The starting design was a 121-residue nanobody that sat against a helix and the neighbouring loops and strands of its target, a nucleotidyltransferase domain-containing protein from Candidatus Chrysopegis kryptomonas. All structures and binding changes described here were predicted by computation, not observed in experiment. Residues are numbered sequentially along each chain shown, not by an antibody scheme.

Target sequence: MVRKWKWELYLNSIEKLAIEKLKNELLKIDGVVKVILFGSKVRGDFPRKSSIKSGESDIDILIIIEDLSSKDAVIKCVSEIELEYDIVLSPVIYTLKEYETNLKLKSPFFERIENEGISLL

Starting nanobody: QVQLVESGGGLVQAGGSLRLSCAASGYTDSIFYMGWFRQAPGKEREGVAAMFSSDDYTLYADSVKGRFTISRDKGKNTVYLQMDSLKPEDTATYYCAATVYLGGRRRSRHWGQGTQVTVSS

Binder residues F32 and Y33 in CDR1 and F52, Y57 and L59 in CDR2 lay along the target helix spanning I75 to L83. Framework F37 rested on target L83 and D86, and framework R45 formed a salt bridge with D86. The arginine-rich CDR3 reached the target's G55 to S57 loop, its D86 to V92 segment, and the acidic D60 and E82.

When Y57E+R107K was introduced into the starting design, predicted binding declined sharply, and the binder could no longer be placed reliably. Y57 had rested on target K76 and hydrogen-bonded to E80, while R107 in CDR3 had paired with target E82, bonded to the backbones of S57 and L89, and lain against P91. Glutamate may have been repelled by E80, and lysine may have poorly matched arginine's hydrogen-bonding geometry.

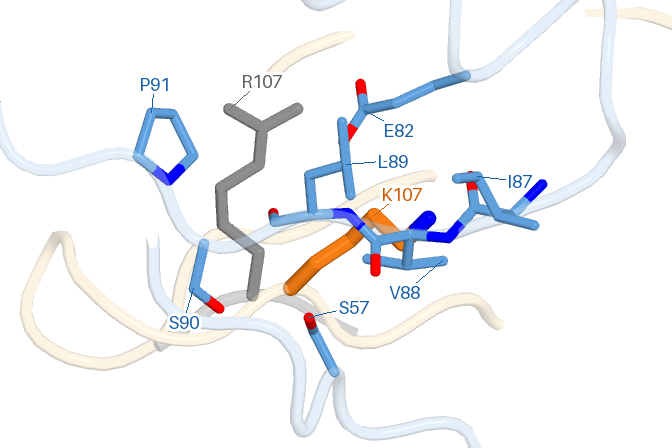
R107K is overlaid on the earlier pose, with the old side chain gray, the new one orange, and target residues including S57, E82, L89 and P91 blue. In every panel, a dashed line is a polar contact in that particular model; the discussion ignores those that don't recur across predictions.

It seemed that Y57F+S108D left predicted affinity lower than that of the starting design. F57 still lay against target K76 but lacked the hydroxyl that had bonded to E80. In CDR3, S108 had rested on target E56, whereas D108 only grazed E56 and V88, perhaps because like charges repelled. The salt bridge from binder R106 to target D60 also disappeared.

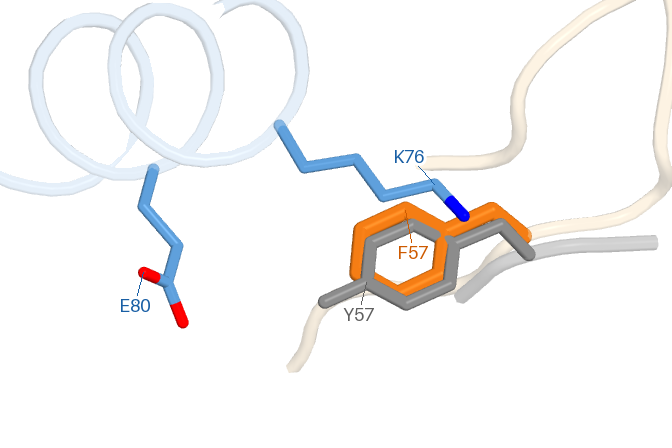
Y57F is shown beside target K76 and E80.

The next candidate modified CDR2 through Y57Q+L59E, and its computed affinity fell steeply, with no dependable binding orientation. The tyrosine and leucine had together covered target K76, S79 and E80. Losing that cover while bringing a carboxylate near E80 probably suited the helix poorly.

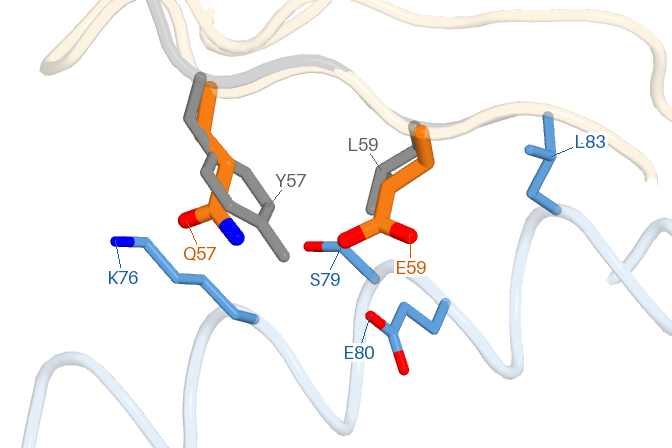
Y57Q+L59E is overlaid on the earlier pose near target K76, S79, E80 and L83.

When Y33V+L102N was made in the starting design, modelled binding declined greatly, and the arrangement of the complex became uncertain. Y33 had contacted target S79 and hydrogen-bonded to E82, and L102 in CDR3 had leaned on target E56. Valine could not supply that bond and asparagine offered less nonpolar surface, but neither change could be singled out.

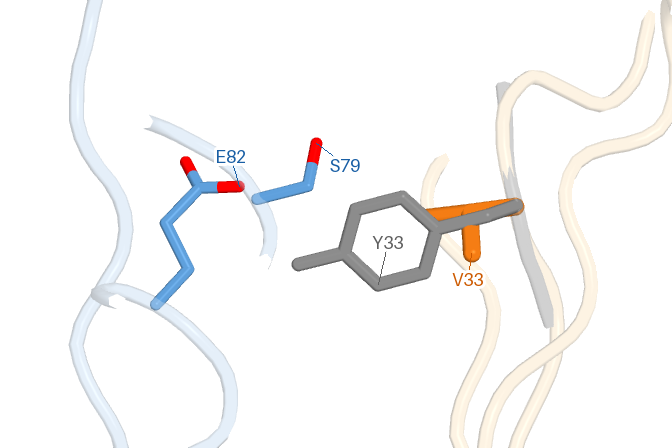
Y33V is superimposed on the earlier pose beside target S79 and E82.

L59R+S108Q appeared to leave expected affinity far lower, and no convincing complex emerged. L59 had sat against target S79 and E80, and S108 against target E56. Although arginine complemented the nearby acids in charge, its long polar side chain may have fitted badly where leucine had packed; the contribution of glutamine remained unresolved.

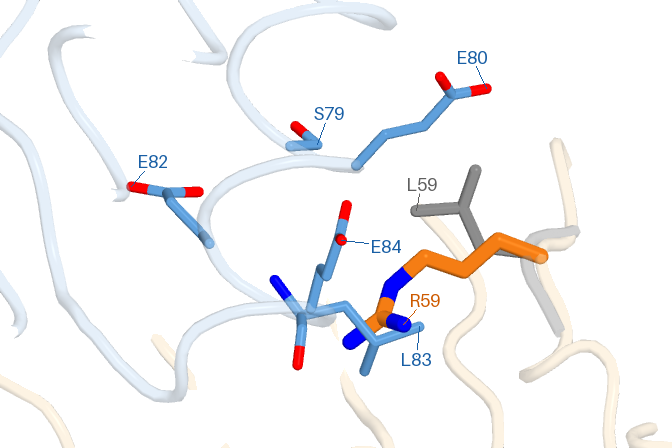
L59R is superimposed on the earlier pose near target S79, E80, L83 and E84.

With CDR3 modified through L102V+R107L, predicted affinity fell markedly, and the binder found no settled position. Valine shortened the side chain that had met target E56. Leucine could reproduce neither the salt bridge from R107 to target E82 nor any side-chain hydrogen bond, which was plausibly the greater cost.

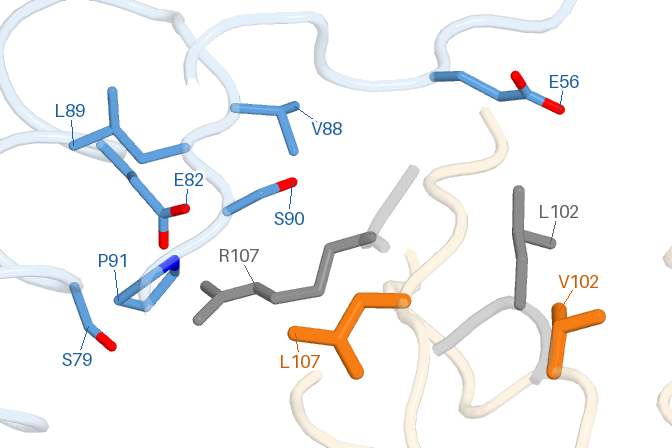
L102V+R107L is laid onto the earlier pose with target E56, E82, L89 and P91.

When R105Y+S108K was introduced into CDR3, predicted binding improved, and this candidate became the best design so far. R105 had touched target F38 and V92; Y105 kept those contacts and extended to D60, S90 and F109, suggesting that an aromatic ring suited this partly hydrophobic patch. Where S108 had met only target E56, K108 lay along S54, G55 and E56 and hydrogen-bonded to the S54 backbone, its charge probably welcome beside the glutamate. Binder R107 also gained a backbone hydrogen bond to target S90. Either replacement, or both, could have produced the gain.

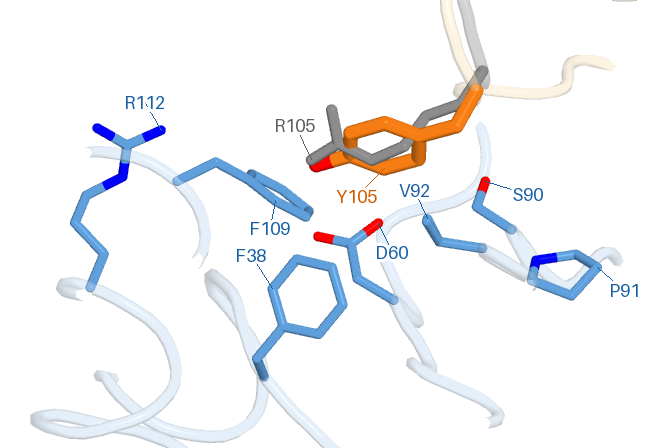
R105Y is shown among target F38, D60, S90, V92 and F109.

Added to this new background, Y33R+R109N seemed to leave computed affinity much lower, without a trustworthy pose. Y33 had been packed against target E82 and hydrogen-bonded to it. R109 in CDR3 had linked separate target loops, bonding backbone to backbone with G55 while pairing with D86, bonding to the I87 backbone and resting on V88. Short, neutral asparagine was unlikely to span that site.

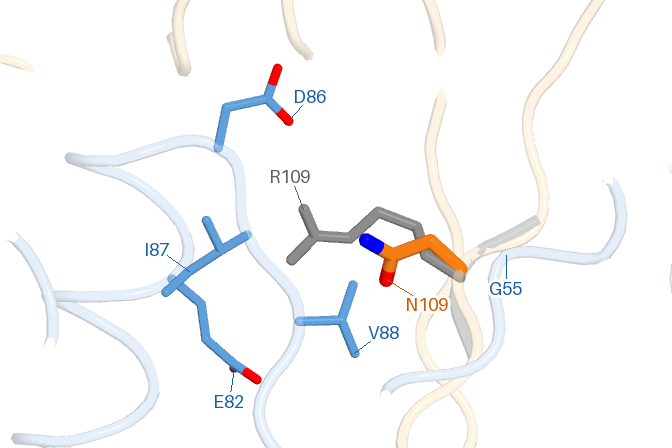
R109N is overlaid on the earlier pose near target G55, D86, I87 and V88.

The same positions were modified through Y33W+R109I, and predicted affinity fell far below that of the best design so far, with the binding mode left undefined. Isoleucine offered nonpolar surface for target V88 but no charge for D86 and no side-chain donor for I87. Tryptophan may also have crowded target E82.

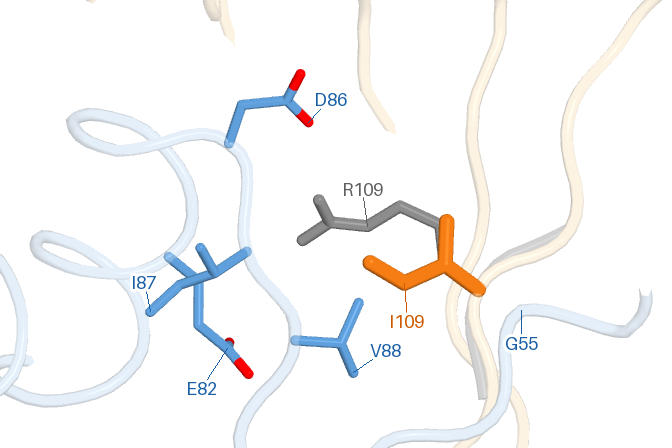
R109I is laid onto the earlier pose beside target G55, D86, I87 and V88.

When Y105F+R109K was introduced, modelled binding declined severely, and no reliable placement was obtained. Phenylalanine removed only the hydroxyl from the ring lying among target F38, D60 and V92, and lysine preserved the positive charge that had faced target D86. The result implied that the hydroxyl, arginine's branched guanidinium group, or both mattered.

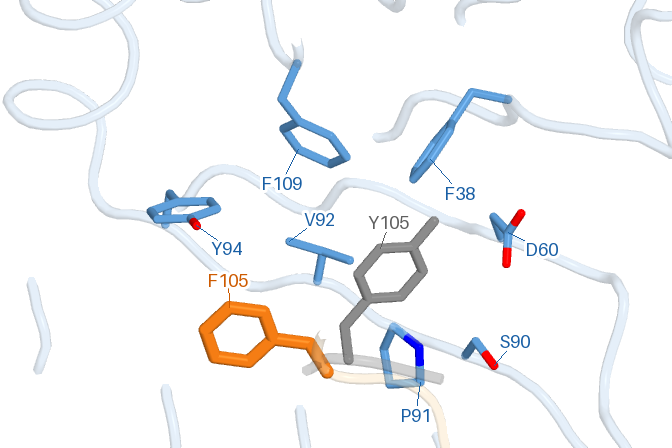
Y105F is superimposed on the earlier pose among target F38, D60, S90, V92 and F109.

It appeared that F52H+R107N left expected affinity far lower and the pose in doubt. F52 had covered target I75, K76 and S79, and histidine made this position smaller and more polar. Asparagine lacked the charge and reach with which R107 had engaged target E82 and P91, a likely source of the loss.

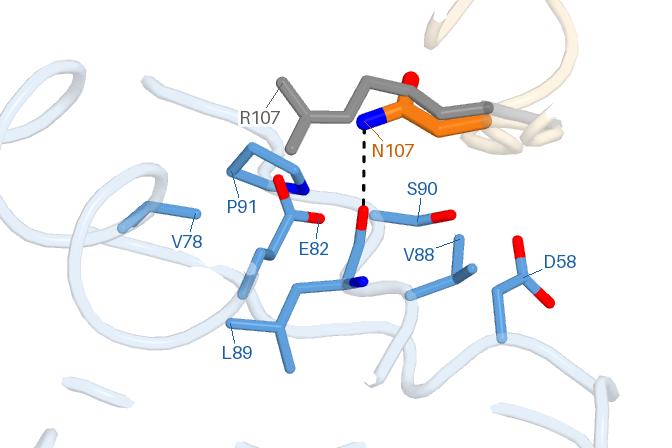
R107N is shown with target E82, L89, S90 and P91.

Another candidate altered the binder through A50R+R107S, and its computed affinity fell heavily, leaving no credible complex. A50 in CDR2 had only brushed target L83, and arginine may have been too bulky there. Serine, meanwhile, could not replace the salt bridge between R107 and target E82.

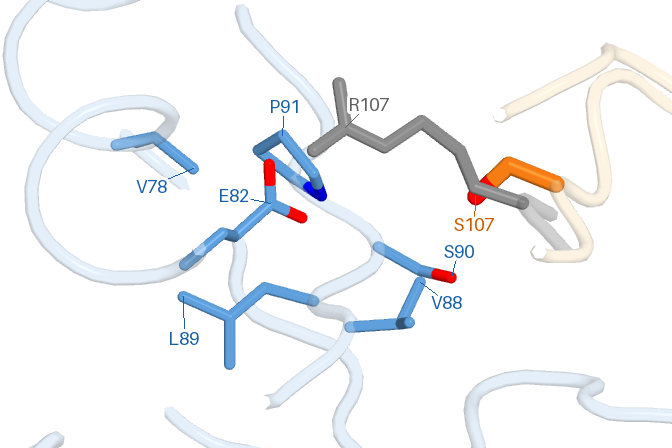
R107S is overlaid on the earlier pose near target E82, L89, S90 and P91.

When Y33S+F52L was introduced into the best design so far, predicted binding improved, and both replacements were carried forward alongside R105Y+S108K. S33 gave up the tyrosine's hold on target E82 and made no persistent contact, while L52 only skimmed target I75, K76 and S79, where phenylalanine had packed. These losses did not explain the gain. However, D55 in the binder's CDR2 acquired a salt bridge with target K76, so the smaller side chains may have let the loops settle differently against the helix.

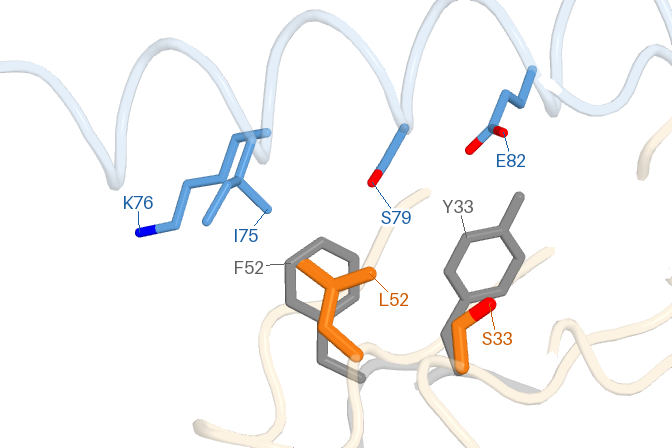
Y33S+F52L is shown beside target I75, K76, S79 and E82.

Relative to that design, A50P+R109Y seemed to leave modelled affinity much lower, and the binder shifted on the target. P50 pressed on target L83, which alanine had scarcely reached, but Y109 merely rested on target G55, without the arginine's bonds to G55, D86 and I87 or its contact with V88. Framework F37 lost target L83 and D86, and R45 lost its salt bridge. New packing of binder F32 on target D72 and binder Y101 on target I75, with a hydrogen bond from binder Y57 to target E80, evidently did not compensate.

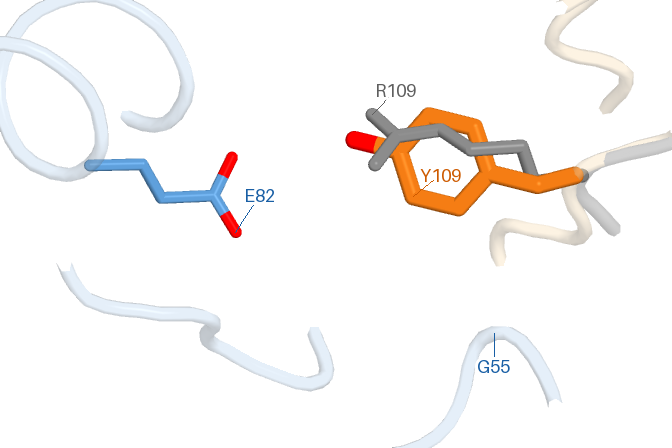
R109Y is shown near target G55 and E82, with the earlier binder laid onto the new pose.

CDR3 was then modified through R106N+R107L, and predicted affinity fell sharply, with no well-defined pose. R106 had formed a salt bridge with target D60, and R107 with target E82. Neutral side chains at both positions presumably left these acids without partners.

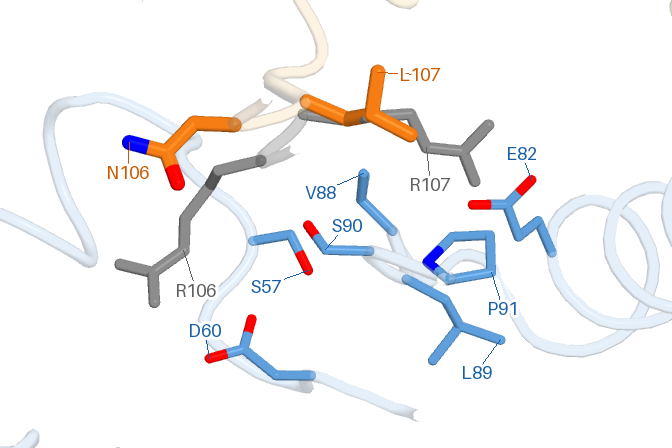
R106N+R107L is overlaid on the earlier pose with target S57, D60, E82 and P91.

When L102S+R109G was introduced, expected binding declined greatly, and the binder's position could not be established. Serine offered little of the surface that leucine had laid against target E56. Glycine removed the side chain that had engaged target D86, I87 and V88, and may also have loosened CDR3.

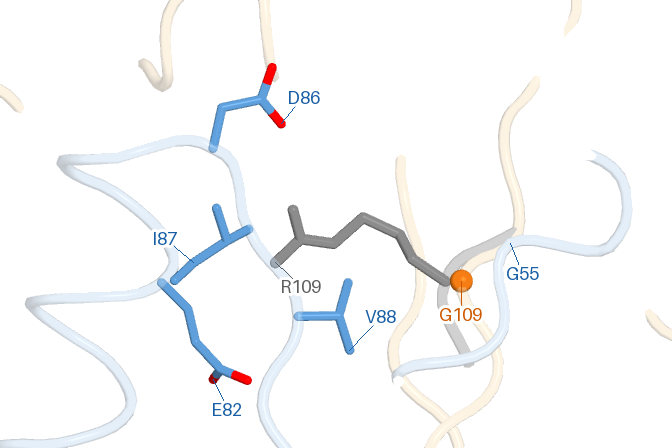
R109G is superimposed on the earlier pose near target G55, D86, I87 and V88.

The best design overall thus carried Y33S+F52L+R105Y+S108K. It was predicted to bind far better than the starting nanobody, and its interface was modelled with confidence.

Final sequence: QVQLVESGGGLVQAGGSLRLSCAASGYTDSIFSMGWFRQAPGKEREGVAAMLSSDDYTLYADSVKGRFTISRDKGKNTVYLQMDSLKPEDTATYYCAATVYLGGYRRKRHWGQGTQVTVSS

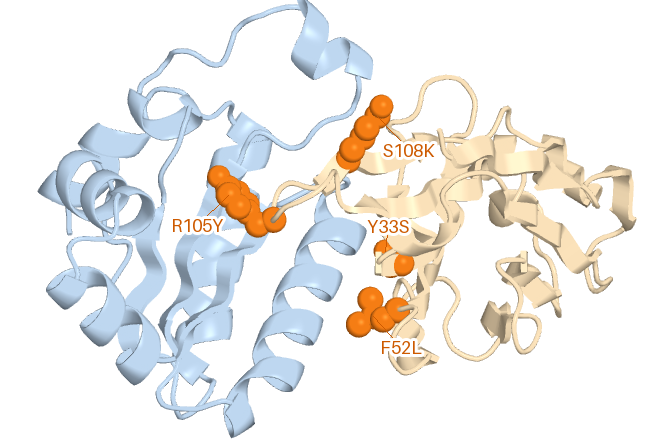
The whole final complex is shown with the target pale blue, the binder pale orange, and the side chains changed by Y33S+F52L+R105Y+S108K as orange spheres.

Taken together, the predictions favored a positively charged CDR3 against this acidic surface, with binder R106, R107 and R109 paired with target D60, E82 and D86, respectively, and framework F37 and R45 supporting the site around D86. Every candidate that replaced R107 or R109 fared far worse, even with lysine, although each also carried a second replacement. The preferred CDR3 combined tyrosine at 105, on the patch formed by target F38, V92 and F109, with lysine at 108 beside target E56.

Along the target helix, the predictions favored keeping binder F32, Y57 and L59 for packing and D55 opposite target K76, with the smaller serine and leucine together at 33 and 52. Changes to avoid, on the evidence of paired replacements only, were acidic side chains at binder positions 57, 59 and 108, arginine at 59, arginine or proline at 50, loss of the leucine at 102 and, most consistently, loss of the arginines at 107 and 109.